# Reading an antibody interface with an excisionase family protein, one mutation at a time

The starting design was an antibody Fv of 238 residues, modelled against a largely helical surface of an excisionase family DNA binding protein from Micrococcaceae.

Target sequence: MGHRTEDTNQAGARTSTPFPRMLTMDDVQEILNLGKPMVYALLRSGEIKAAQFGPRGVWRVREDDLAAYIDAAYEKTAERIASGQVPDAEAAAED

Starting design: VH: EVQLLESGGGLVQPGGSLRLSCAASGFTFSKYRMSWVRQAPGKGLEWVSSINDDGDETYYADSVKGRFTISRDNSKNTLYLQMNSLRAEDTAVYYCARQPNYSGDGREREIVWGQGTTVTVSS VL: QAVLTQPASLSASPGASASLTCTLRSGIRFSLISFHWYQQKPGSPPQYLLRYKNESIKQQGSGVPSRFSGSKDASANAGILLISGLQSEDEADYYCMIRHEGKLVFGGGTKLTVL

Structure prediction before any mutation:
């Protein structure tokens, strides 16, 4: 009988799931080291999976979804480096 | 040069009210998130409240929630803290703090502190 | 609920190094956290020293000597402020801080004595 590691260290199927940790716009700016216009564009485009809450539509991001975005961005960047297609990053930012 | 000048501190009895102001100069105030941080005599730093750049998201420490209200007037480059129902434990130096702006260069990513204003709630 | 714990005091000799720890207790994903560090001398407001998230995202405060540096120890769930080449002027209180869910969370501070 093969060993199956119990899924107990991950929120989900085998135990009650805690509420996800929700990051604010300010948290995302600090974590990514990016300004508000760039973060807003990433949220609005859906590049960072996010949600709006309440009547004012305030943005919130699950910690795991931001981590997934970061991992994907590293993977994309490695692909661009391998192909020699590295765009200008901060010099091309608006404002 | 960047300046944050707090005012409105003073001596007040328990249950009283004060309004703190923080006049900002030397930077584009409306681009920055702002905070109030306090320090009781002989104690460490305690975050009190934060407000985003256009004023529509506010955050409070549990110890002040319902009693304190943070606000800003971007046309006057001024941050405010309305403090109601003051208690002895609210006695502290109150600092105005400018939070980072990650759109700019490295200097815009530093937290900048004012000189503080003293609030004393008499025993 | 995020909590930062710092030792209350630390002593070191002039010219030596001091390693100030800031231990994070919470469910926060450690790799996402920037630790901010402040120095405070008696009678003065805090002064920004630096922040450290990783080697790609870090910042030295204006005029802060390079002998101040930050790091993180994932196994200890802690941010670290290293002060090398200690000078008498480095005697101060040191605070760490993180941003968490729209709030700022401060450690209790470490009093560094240079003897």
């Amino acid at each position: 009988m093969g060993h199956r590691t119990e899924d107990t260290n991950q929120a989900g199927a085998r135990t009650s799931t805690p509420f996800p940790r929700m990051l604010t716009m300010d948290d995302v700016q600090e974590i990514l080291n990016l300004g508000k216009p760039m973060v807003y564009a990433l949220l609005r485009s859906g590049e960072i999976k996010a949600a709006q809450f309440g009547p004012r539509g305030v943005w919130r991001v699950r910690e795991d979804d931001l981590a997934a975005y970061i991992d994907a961005a590293y993977e994309k960047t490695a692909e661009r480096i391998a192909s020699g297609q590295v765009p200008d990053a901060e010099a091309a930012a608006e404002d | 040069e960047v300046q944050l000048l707090e005012s409105g501190g003073g001596l007040v009895q328990p249950g009283g009210s004060l309004r703190l102001s923080c006049a900002a100069s030397g930077f584009t105030f409306s681009k920055y998130r702002m905070s109030w941080v306090r320090q009781a005599p002989g104690k460490g730093l305690e975050w009190v409240s934060s407000i985003n750049d256009d004023g529509d998201e506010t955050y409070y420490a549990d110890s002040v929630k319902g009693r304190f209200t943070i606000s800003r007037d971007n046309s006057k480059n001024t941050l405010y803290l309305q403090m109601n129902s003051l208690r002895a434990e609210d006695t502290a130096v109150y600092y105005c703090a400018r939070q980072p702006n990650y759109s700019g260069d490295g200097r815009e990513r530093e937290i900048v502190w004012g000189q503080g204003t003293t609030v004393t709630v008499s025993s | 609920q995020a909590v930062l714990t710092q030792p209350a005091s630390l002593s070191a000799s002039p010219g030596a190094s001091a390693s100030l720890t800031c231990t994070l207790r919470s469910g926060i994903r450690f790799s996402l956290i920037s630790f901010h560090w402040y120095q405070q001398k008696p009678g003065s407001p805090p002064q920004y020293l630096l922040r450290y998230k990783n080697e790609s995202i870090k910042q030295q405060g204006s005029g802060v000597p390079s002998r101040f540096s930050g790091s993180k120890d994932a196994s200890a769930n802690a941010g670290i402020l290293l002060i090398s080449g200690l000078q008498s002027e480095d005697e101060a209180d040191y605070y760490c801080m993180i941003r968490h869910e729209g709030k700022l969370v401060f450690g209790g501070g470490t009093k560094l004595t240079v003897l």

All structures and changes in binding described here were computed, and none was checked by experiment. Binder residues carry H: or L: for the heavy or light chain, and residues without a prefix belong to the target. Numbering is sequential along each chain and follows no antibody scheme.

The Fv sat over an acidic stretch of helix containing Asp26, Asp27 and Glu30. H:Arg33 paired with Asp26, L:Arg99 bridged Asp26 and Glu30, and L:Ser34, L:His36 and H:Tyr102 gathered around Glu30. On one side, CDR-L1 laid L:Leu32 against Ile31 and Glu63 and reached Asp64 through L:Arg29. On the other, the carboxylates of CDR-H2 met Lys36, Arg56 and Arg60.

## 1. L:S34V

Against the target, L:S34V made for a far better predicted binder than the starting design. This CDR-L1 position lay against Glu30 with either side chain. Valine replaces the hydroxyl with a compact, branched hydrocarbon, which probably fitted more snugly against the glutamate's aliphatic stem.

The surroundings also adjusted. H:Tyr102 gained a hydrogen bond to Glu30 but left Leu34, H:Ser103 bonded to the Lys36 backbone, L:Ile57 met Leu32, and L:Arg99 lost its salt bridge to Glu30. The valine was carried forward.

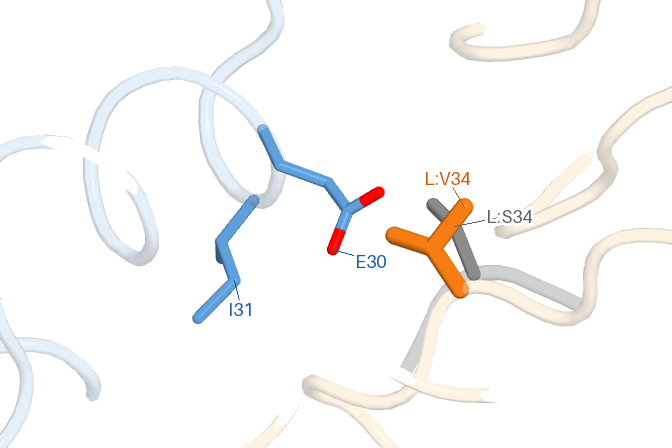
L:S34V beside Glu30 and Ile31, with the old side chain in gray, the new one in orange and target residues in blue. The close-ups each come from a single predicted structure, whose polar contacts are dashed; only those that persist from model to model count as bonds in the text.

## 2. L:R99Y

The L:R99Y candidate's affinity was estimated to be lower than that of the best design so far. From CDR-L3, the arginine had stretched along Asp26, Asp27 and Glu30 and formed a salt bridge with Asp27. Tyrosine touched only Glu30. A neutral ring was apparently a poor substitute for a flexible cation among these carboxylates, and the arginine stayed.

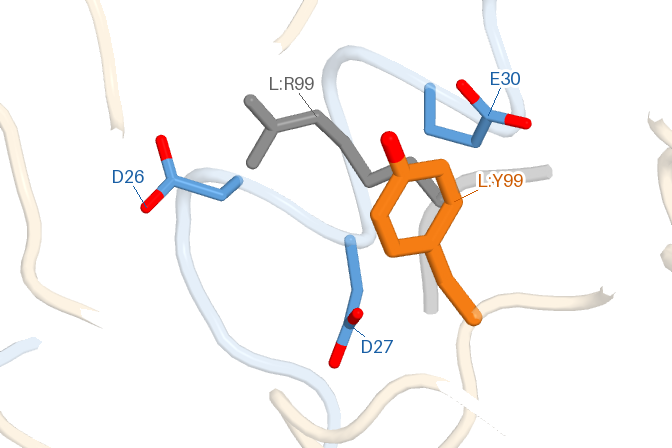
L:R99Y facing Asp26, Asp27 and Glu30.

## 3. L:K53L

In the model, L:K53L destabilized the complex. The CDR-L2 lysine had both rested on Ile31 and donated a hydrogen bond to its backbone. Leucine preserved the packing but had no donor, which may explain part of the loss.

The pose also moved. Although L:Val34 now reached Ile31, H:Glu57 gave up Arg60 and came close to the like-charged Asp26. Hydrogen bonds from H:Tyr102 to Glu30 and from L:Glu101 to the Met22 backbone disappeared too. The mutation was dropped.

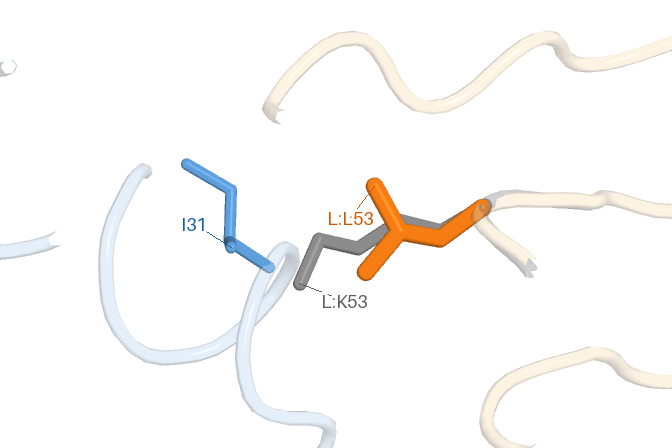
L:K53L at Ile31, with the old binder superimposed on the new pose.

## 4. L:I28L

With L:I28L, predicted binding held steady. Isoleucine and leucine both leaned on Arg21 from CDR-L1, so moving the branch point of this hydrophobic side chain seemed to matter little. The best design so far was unchanged.

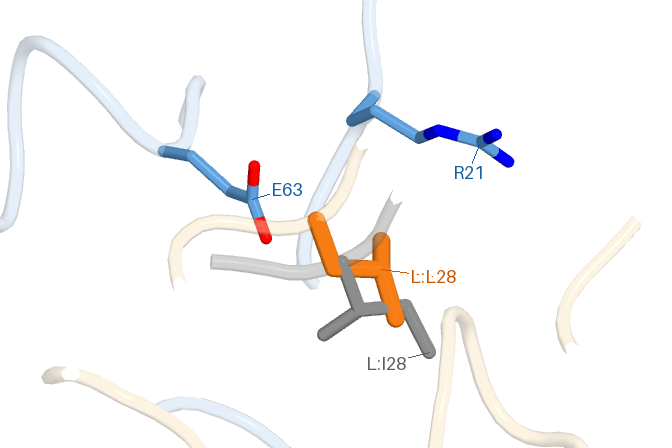
L:I28L near Arg21 and Glu63.

## 5. L:G102D

L:G102D made for a worse binder in the prediction. The CDR-L3 glycine had hydrogen bonded to Asp27 through its backbone. Aspartate instead touched and bonded to Thr24, placing its negative charge beside Asp26 and Asp27. The H:Glu57 salt bridge to Arg60 was lost, as were the bonds from H:Tyr102 to Glu30 and from L:Glu101 to Met22. A side chain here probably disturbed the close backbone approach, with repulsion adding to the cost. Glycine was retained.

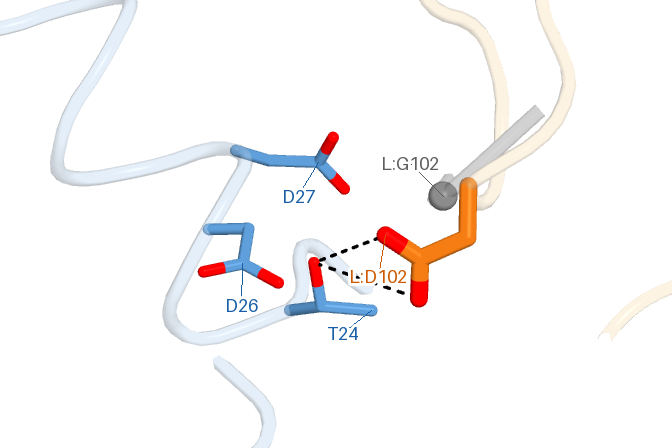
L:G102D among Thr24, Asp26 and Asp27.

## 6. L:H36Y

The estimated affinity of L:H36Y fell below that of the best design so far. Tyrosine hydrogen bonded to Glu30, as histidine had, and packed against it as well. The losses lay elsewhere, in the hydrogen bonds from H:Tyr102 to Glu30, L:Arg51 to Asn33 and L:Gly102 to Asp27. The longer side chain may have kept its own contact at its neighbours' expense, and it was not adopted.

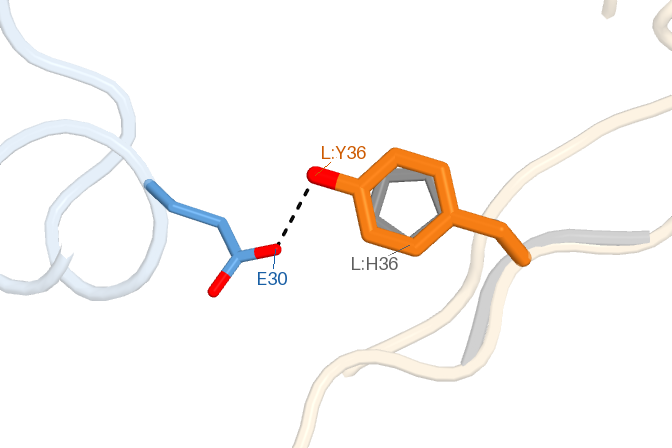
L:H36Y at Glu30, with the old binder overlaid on the new pose.

## 7. L:I28R

L:I28R was computed to stabilize the complex. Arginine kept the contact that isoleucine had made with Arg21 and extended to Glu63, where it packed and formed a salt bridge. Since leucine had made no appreciable difference here, the added reach and charge were the likely benefit. They apparently outweighed the loss of hydrogen bonds from H:Tyr102 to Glu30 and from L:Glu101 to Met22. This candidate, carrying L:S34V and L:I28R, became the best design so far.

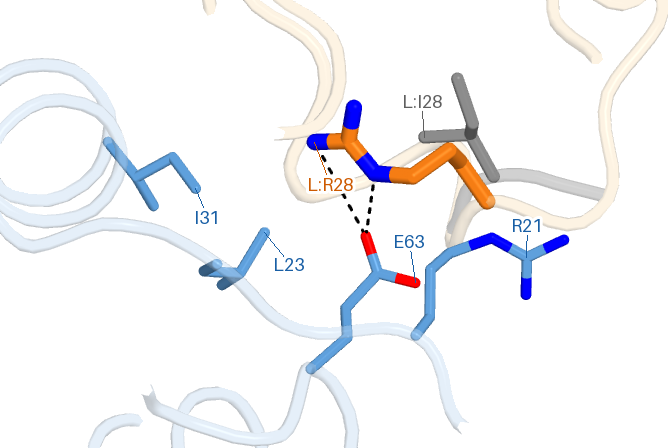
L:I28R with Arg21, Leu23, Ile31 and Glu63.

## 8. L:R29Q

Introducing L:R29Q left the expected binding about where it was. The pose shifted, and glutamine gave up the arginine's salt bridge to Asp64 and its contact with Ala67. It still lay against Glu63 and bonded to it through the CDR-L1 backbone, which suggests that the Asp64 pairing contributed little overall. The mutation was not taken forward.

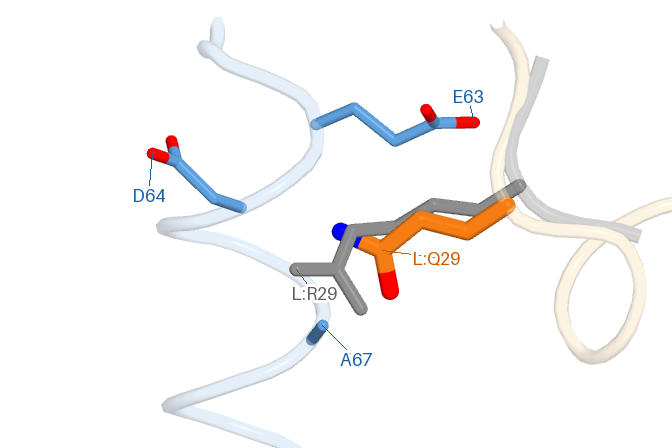
L:R29Q alongside Glu63, Asp64 and Ala67.

## 9. L:L32K

L:L32K gave a far worse predicted binder and was discarded. The CDR-L1 leucine had nestled against Ile31 and Glu63. The variant could not be placed reliably on the target, so its contacts were uncertain. One plausible reading is that lysine put a charge, which is costly to remove from water, on a patch suited to hydrocarbon.

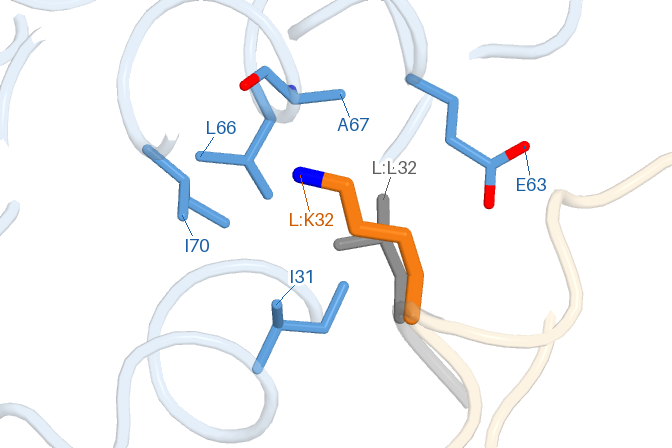
L:L32K laid onto the earlier design's pose, near Ile31, Glu63, Leu66, Ala67 and Ile70.

## 10. H:D56W

For H:D56W, estimated affinity was close to that of the best design so far. The CDR-H2 aspartate had made a backbone hydrogen bond to Arg56. In a shifted pose, tryptophan lay against Arg56, His3 and Arg4. Contacts so near the target's N terminus may be too mobile to be worth much, or may simply have offset the lost bond. Aspartate remained.

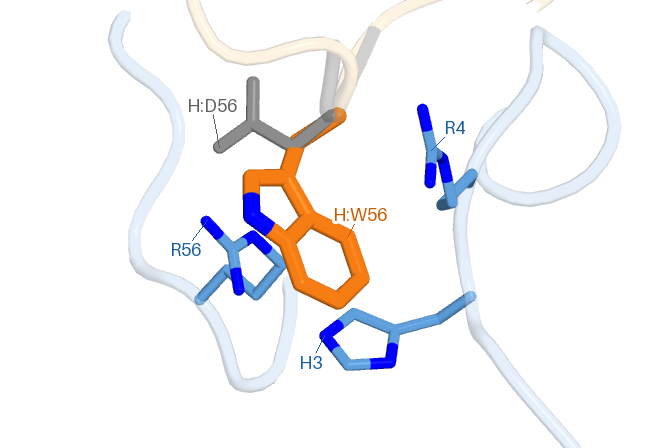
H:D56W with His3, Arg4 and Arg56, the old binder superimposed on the new pose.

## 11. L:G102L

L:G102L destabilized the modelled complex. Leucine touched Thr24, but the glycine's backbone bond to Asp27 vanished, the pose moved, and L:Lys53 let go of the Ile31 backbone. Both a charged and a nonpolar side chain had now cost the Asp27 bond, pointing to a need for glycine's small size or backbone freedom. Glycine was again kept.

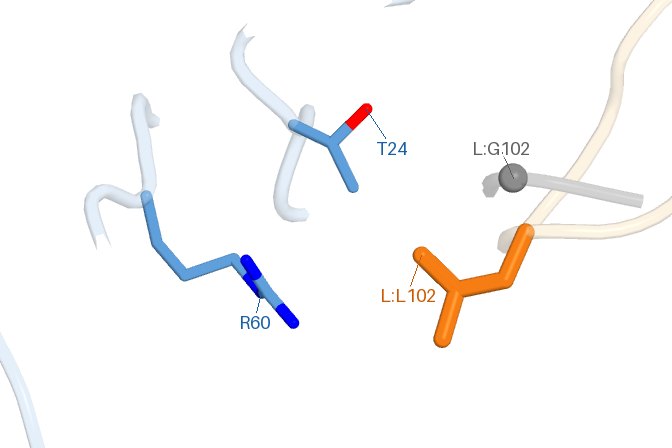
L:G102L near Thr24 and Arg60, with the old binder overlaid on the new pose.

## 12. H:R109S

With H:R109S, the prediction was for looser binding. The CDR-H3 arginine had hydrogen bonded to Asn33, whereas serine made no lasting contact with the target and the pose changed. Serine was presumably too short to span the gap, and the arginine stayed.

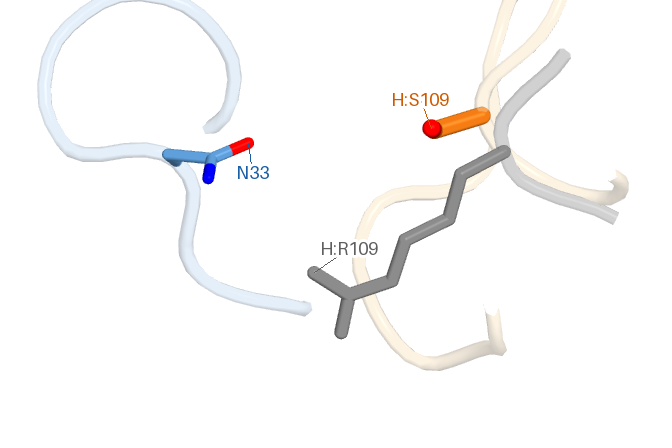
H:R109S opposite Asn33.

## 13. H:Y102I

H:Y102I made for a much worse binder by computation. The CDR-H3 tyrosine had covered Gln29 and Glu30 while its backbone bonded to that of Gly35. Isoleucine lost that bond and settled against Asn33, Leu34 and Gly35 in an altered pose.

H:Gly106 gained a backbone bond to Asn33 as H:Arg109 lost its own bond there, H:Glu108 came unfavorably close to Glu30, and L:Arg99 left Asp26 and Asp27 to pair with Glu30. The flat ring seemed to have positioned the loop in a way that a branched aliphatic residue could not. The candidate was set aside.

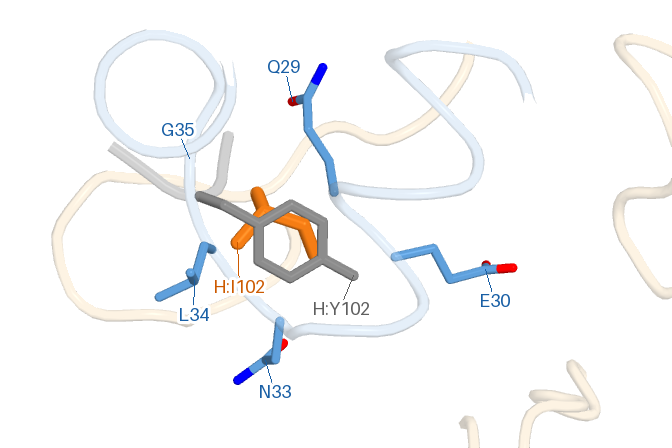
H:Y102I against Gln29, Glu30, Asn33, Leu34 and Gly35.

## 14. L:V34R

The affinity of L:V34R was estimated to be far below that of the best design so far. Valine had sat directly against Glu30, and the arginine variant yielded no trustworthy pose to compare with it. Although a cation might seem a natural partner for glutamate, the site probably had room only for a small residue. Valine was retained.

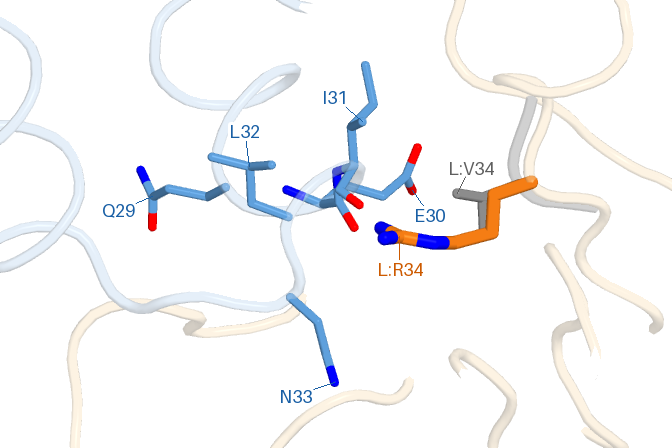
L:V34R placed on the earlier design's pose, beside the target segment from Gln29 to Asn33.

## 15. L:R99D

L:R99D was predicted to destabilize the complex. Arginine had lain across Asp26 and Glu30 and paired with Asp27, while aspartate confronted Asp27 and Glu30 with their own charge. The pose shifted, L:Glu101 replaced L:Gly102 as backbone partner to Asp27, and L:Lys53 lost its bond to Ile31. Together with the tyrosine result, this argued for a positive charge here, and arginine remained.

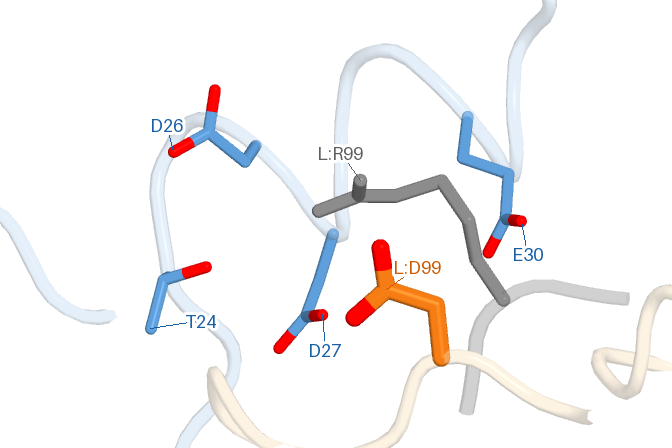
L:R99D with Thr24, Asp26, Asp27 and Glu30.

## 16. H:R33S

Introducing H:R33S gave tighter predicted binding. The CDR-H1 arginine had pressed against Asp26 in a salt bridge, and serine replaced this with a hydrogen bond to the same residue. H:Tyr59 gained a hydrogen bond to Arg60, while L:Arg51 lost its bond to Asn33.

The contacts alone did not clearly explain the gain. Perhaps serine satisfied Asp26 with less crowding and a smaller cost in side-chain ordering. The mutation joined L:S34V and L:I28R in the best design so far.

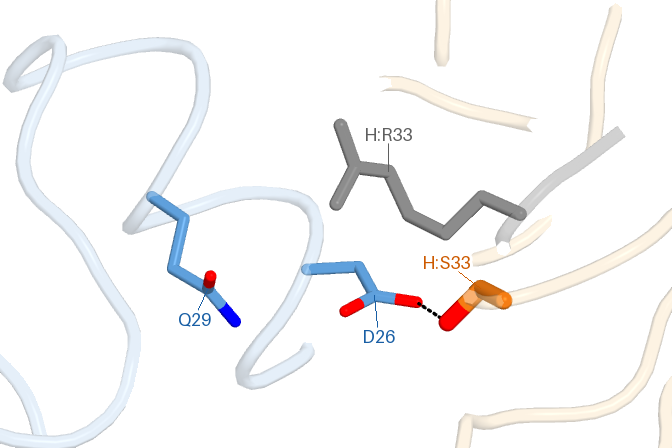
H:R33S next to Asp26 and Gln29.

## 17. H:Y102F

H:Y102F made for an essentially unchanged binder in the model. Phenylalanine kept the tyrosine's contacts with Gln29, Glu30 and Asn33 and its backbone bond to Gly35, and also touched Leu34. Set beside the isoleucine result, this implied that the ring mattered and the hydroxyl was dispensable. Tyrosine stayed in place.

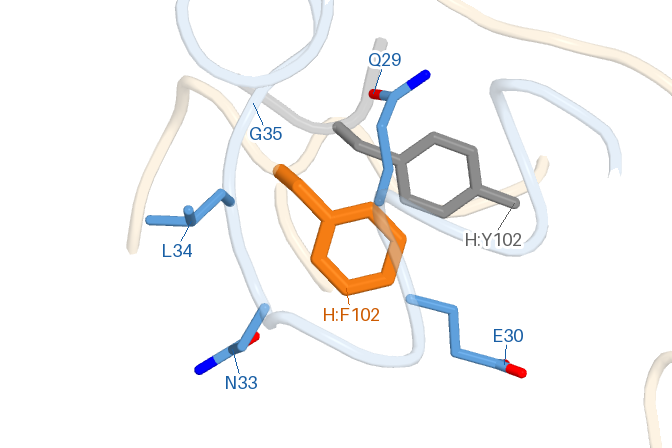
H:Y102F against Gln29, Glu30, Asn33, Leu34 and Gly35.

## 18. L:L32K

Tried again with H:Ser33 present, L:L32K had a far lower estimated affinity than the best design so far. This time the lysine could be placed. It kept the leucine's contact with Ile31 and exchanged Glu63 for Ala67, while L:Arg51 regained its bond to Asn33. The lysine formed no salt bridge, consistent with an uncompensated charge on a hydrophobic patch. Leucine was kept.

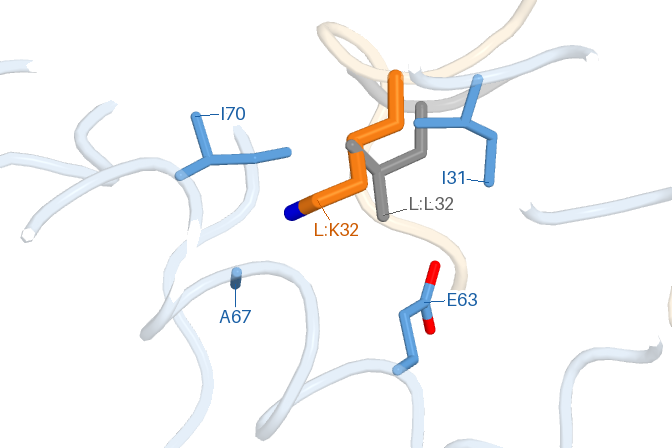
L:L32K among Ile31, Glu63, Ala67 and Ile70.

## The final design and what the target favors

The best design overall was candidate 16, which carried L:S34V, L:I28R and H:R33S. It was predicted to bind far better than the starting design, and its interface was modelled with confidence.

Final design: VH: EVQLLESGGGLVQPGGSLRLSCAASGFTFSKYSMSWVRQAPGKGLEWVSSINDDGDETYYADSVKGRFTISRDNSKNTLYLQMNSLRAEDTAVYYCARQPNYSGDGREREIVWGQGTTVTVSS VL: QAVLTQPASLSASPGASASLTCTLRSGRRFSLIVFHWYQQKPGSPPQYLLRYKNESIKQQGSGVPSRFSGSKDASANAGILLISGLQSEDEADYYCMIRHEGKLVFGGGTKLTVL

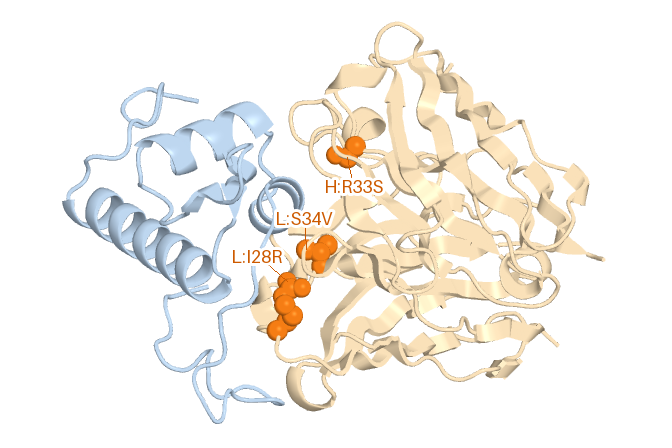
The whole final complex, with the target in pale blue, the binder in pale orange and side chains that differ from the start as orange spheres.

The predictions favored a close fit around Glu30, with a small hydrophobic residue at L:34, histidine over tyrosine at L:36, and an aromatic ring at H:102. They favored arginine at L:99 for Asp27 and at L:28 for Glu63. Acidic target residues did not always call for a cation, however, since a small hydrogen bonding serine at H:33 was preferred opposite Asp26.

Around that centre, the models favored leucine at L:32 against Ile31, lysine at L:53 for the Ile31 backbone, arginine at H:109 to reach Asn33, and glycine at L:102 to bring the backbone up to Asp27. L:29 and H:56 tolerated the mutations tried. The changes to avoid, on these predictions, were above all a lysine at L:32, a long charged residue at L:34 and loss of the ring at H:102, followed by a side chain at L:102 or a carboxylate facing Asp26, Asp27 and Glu30.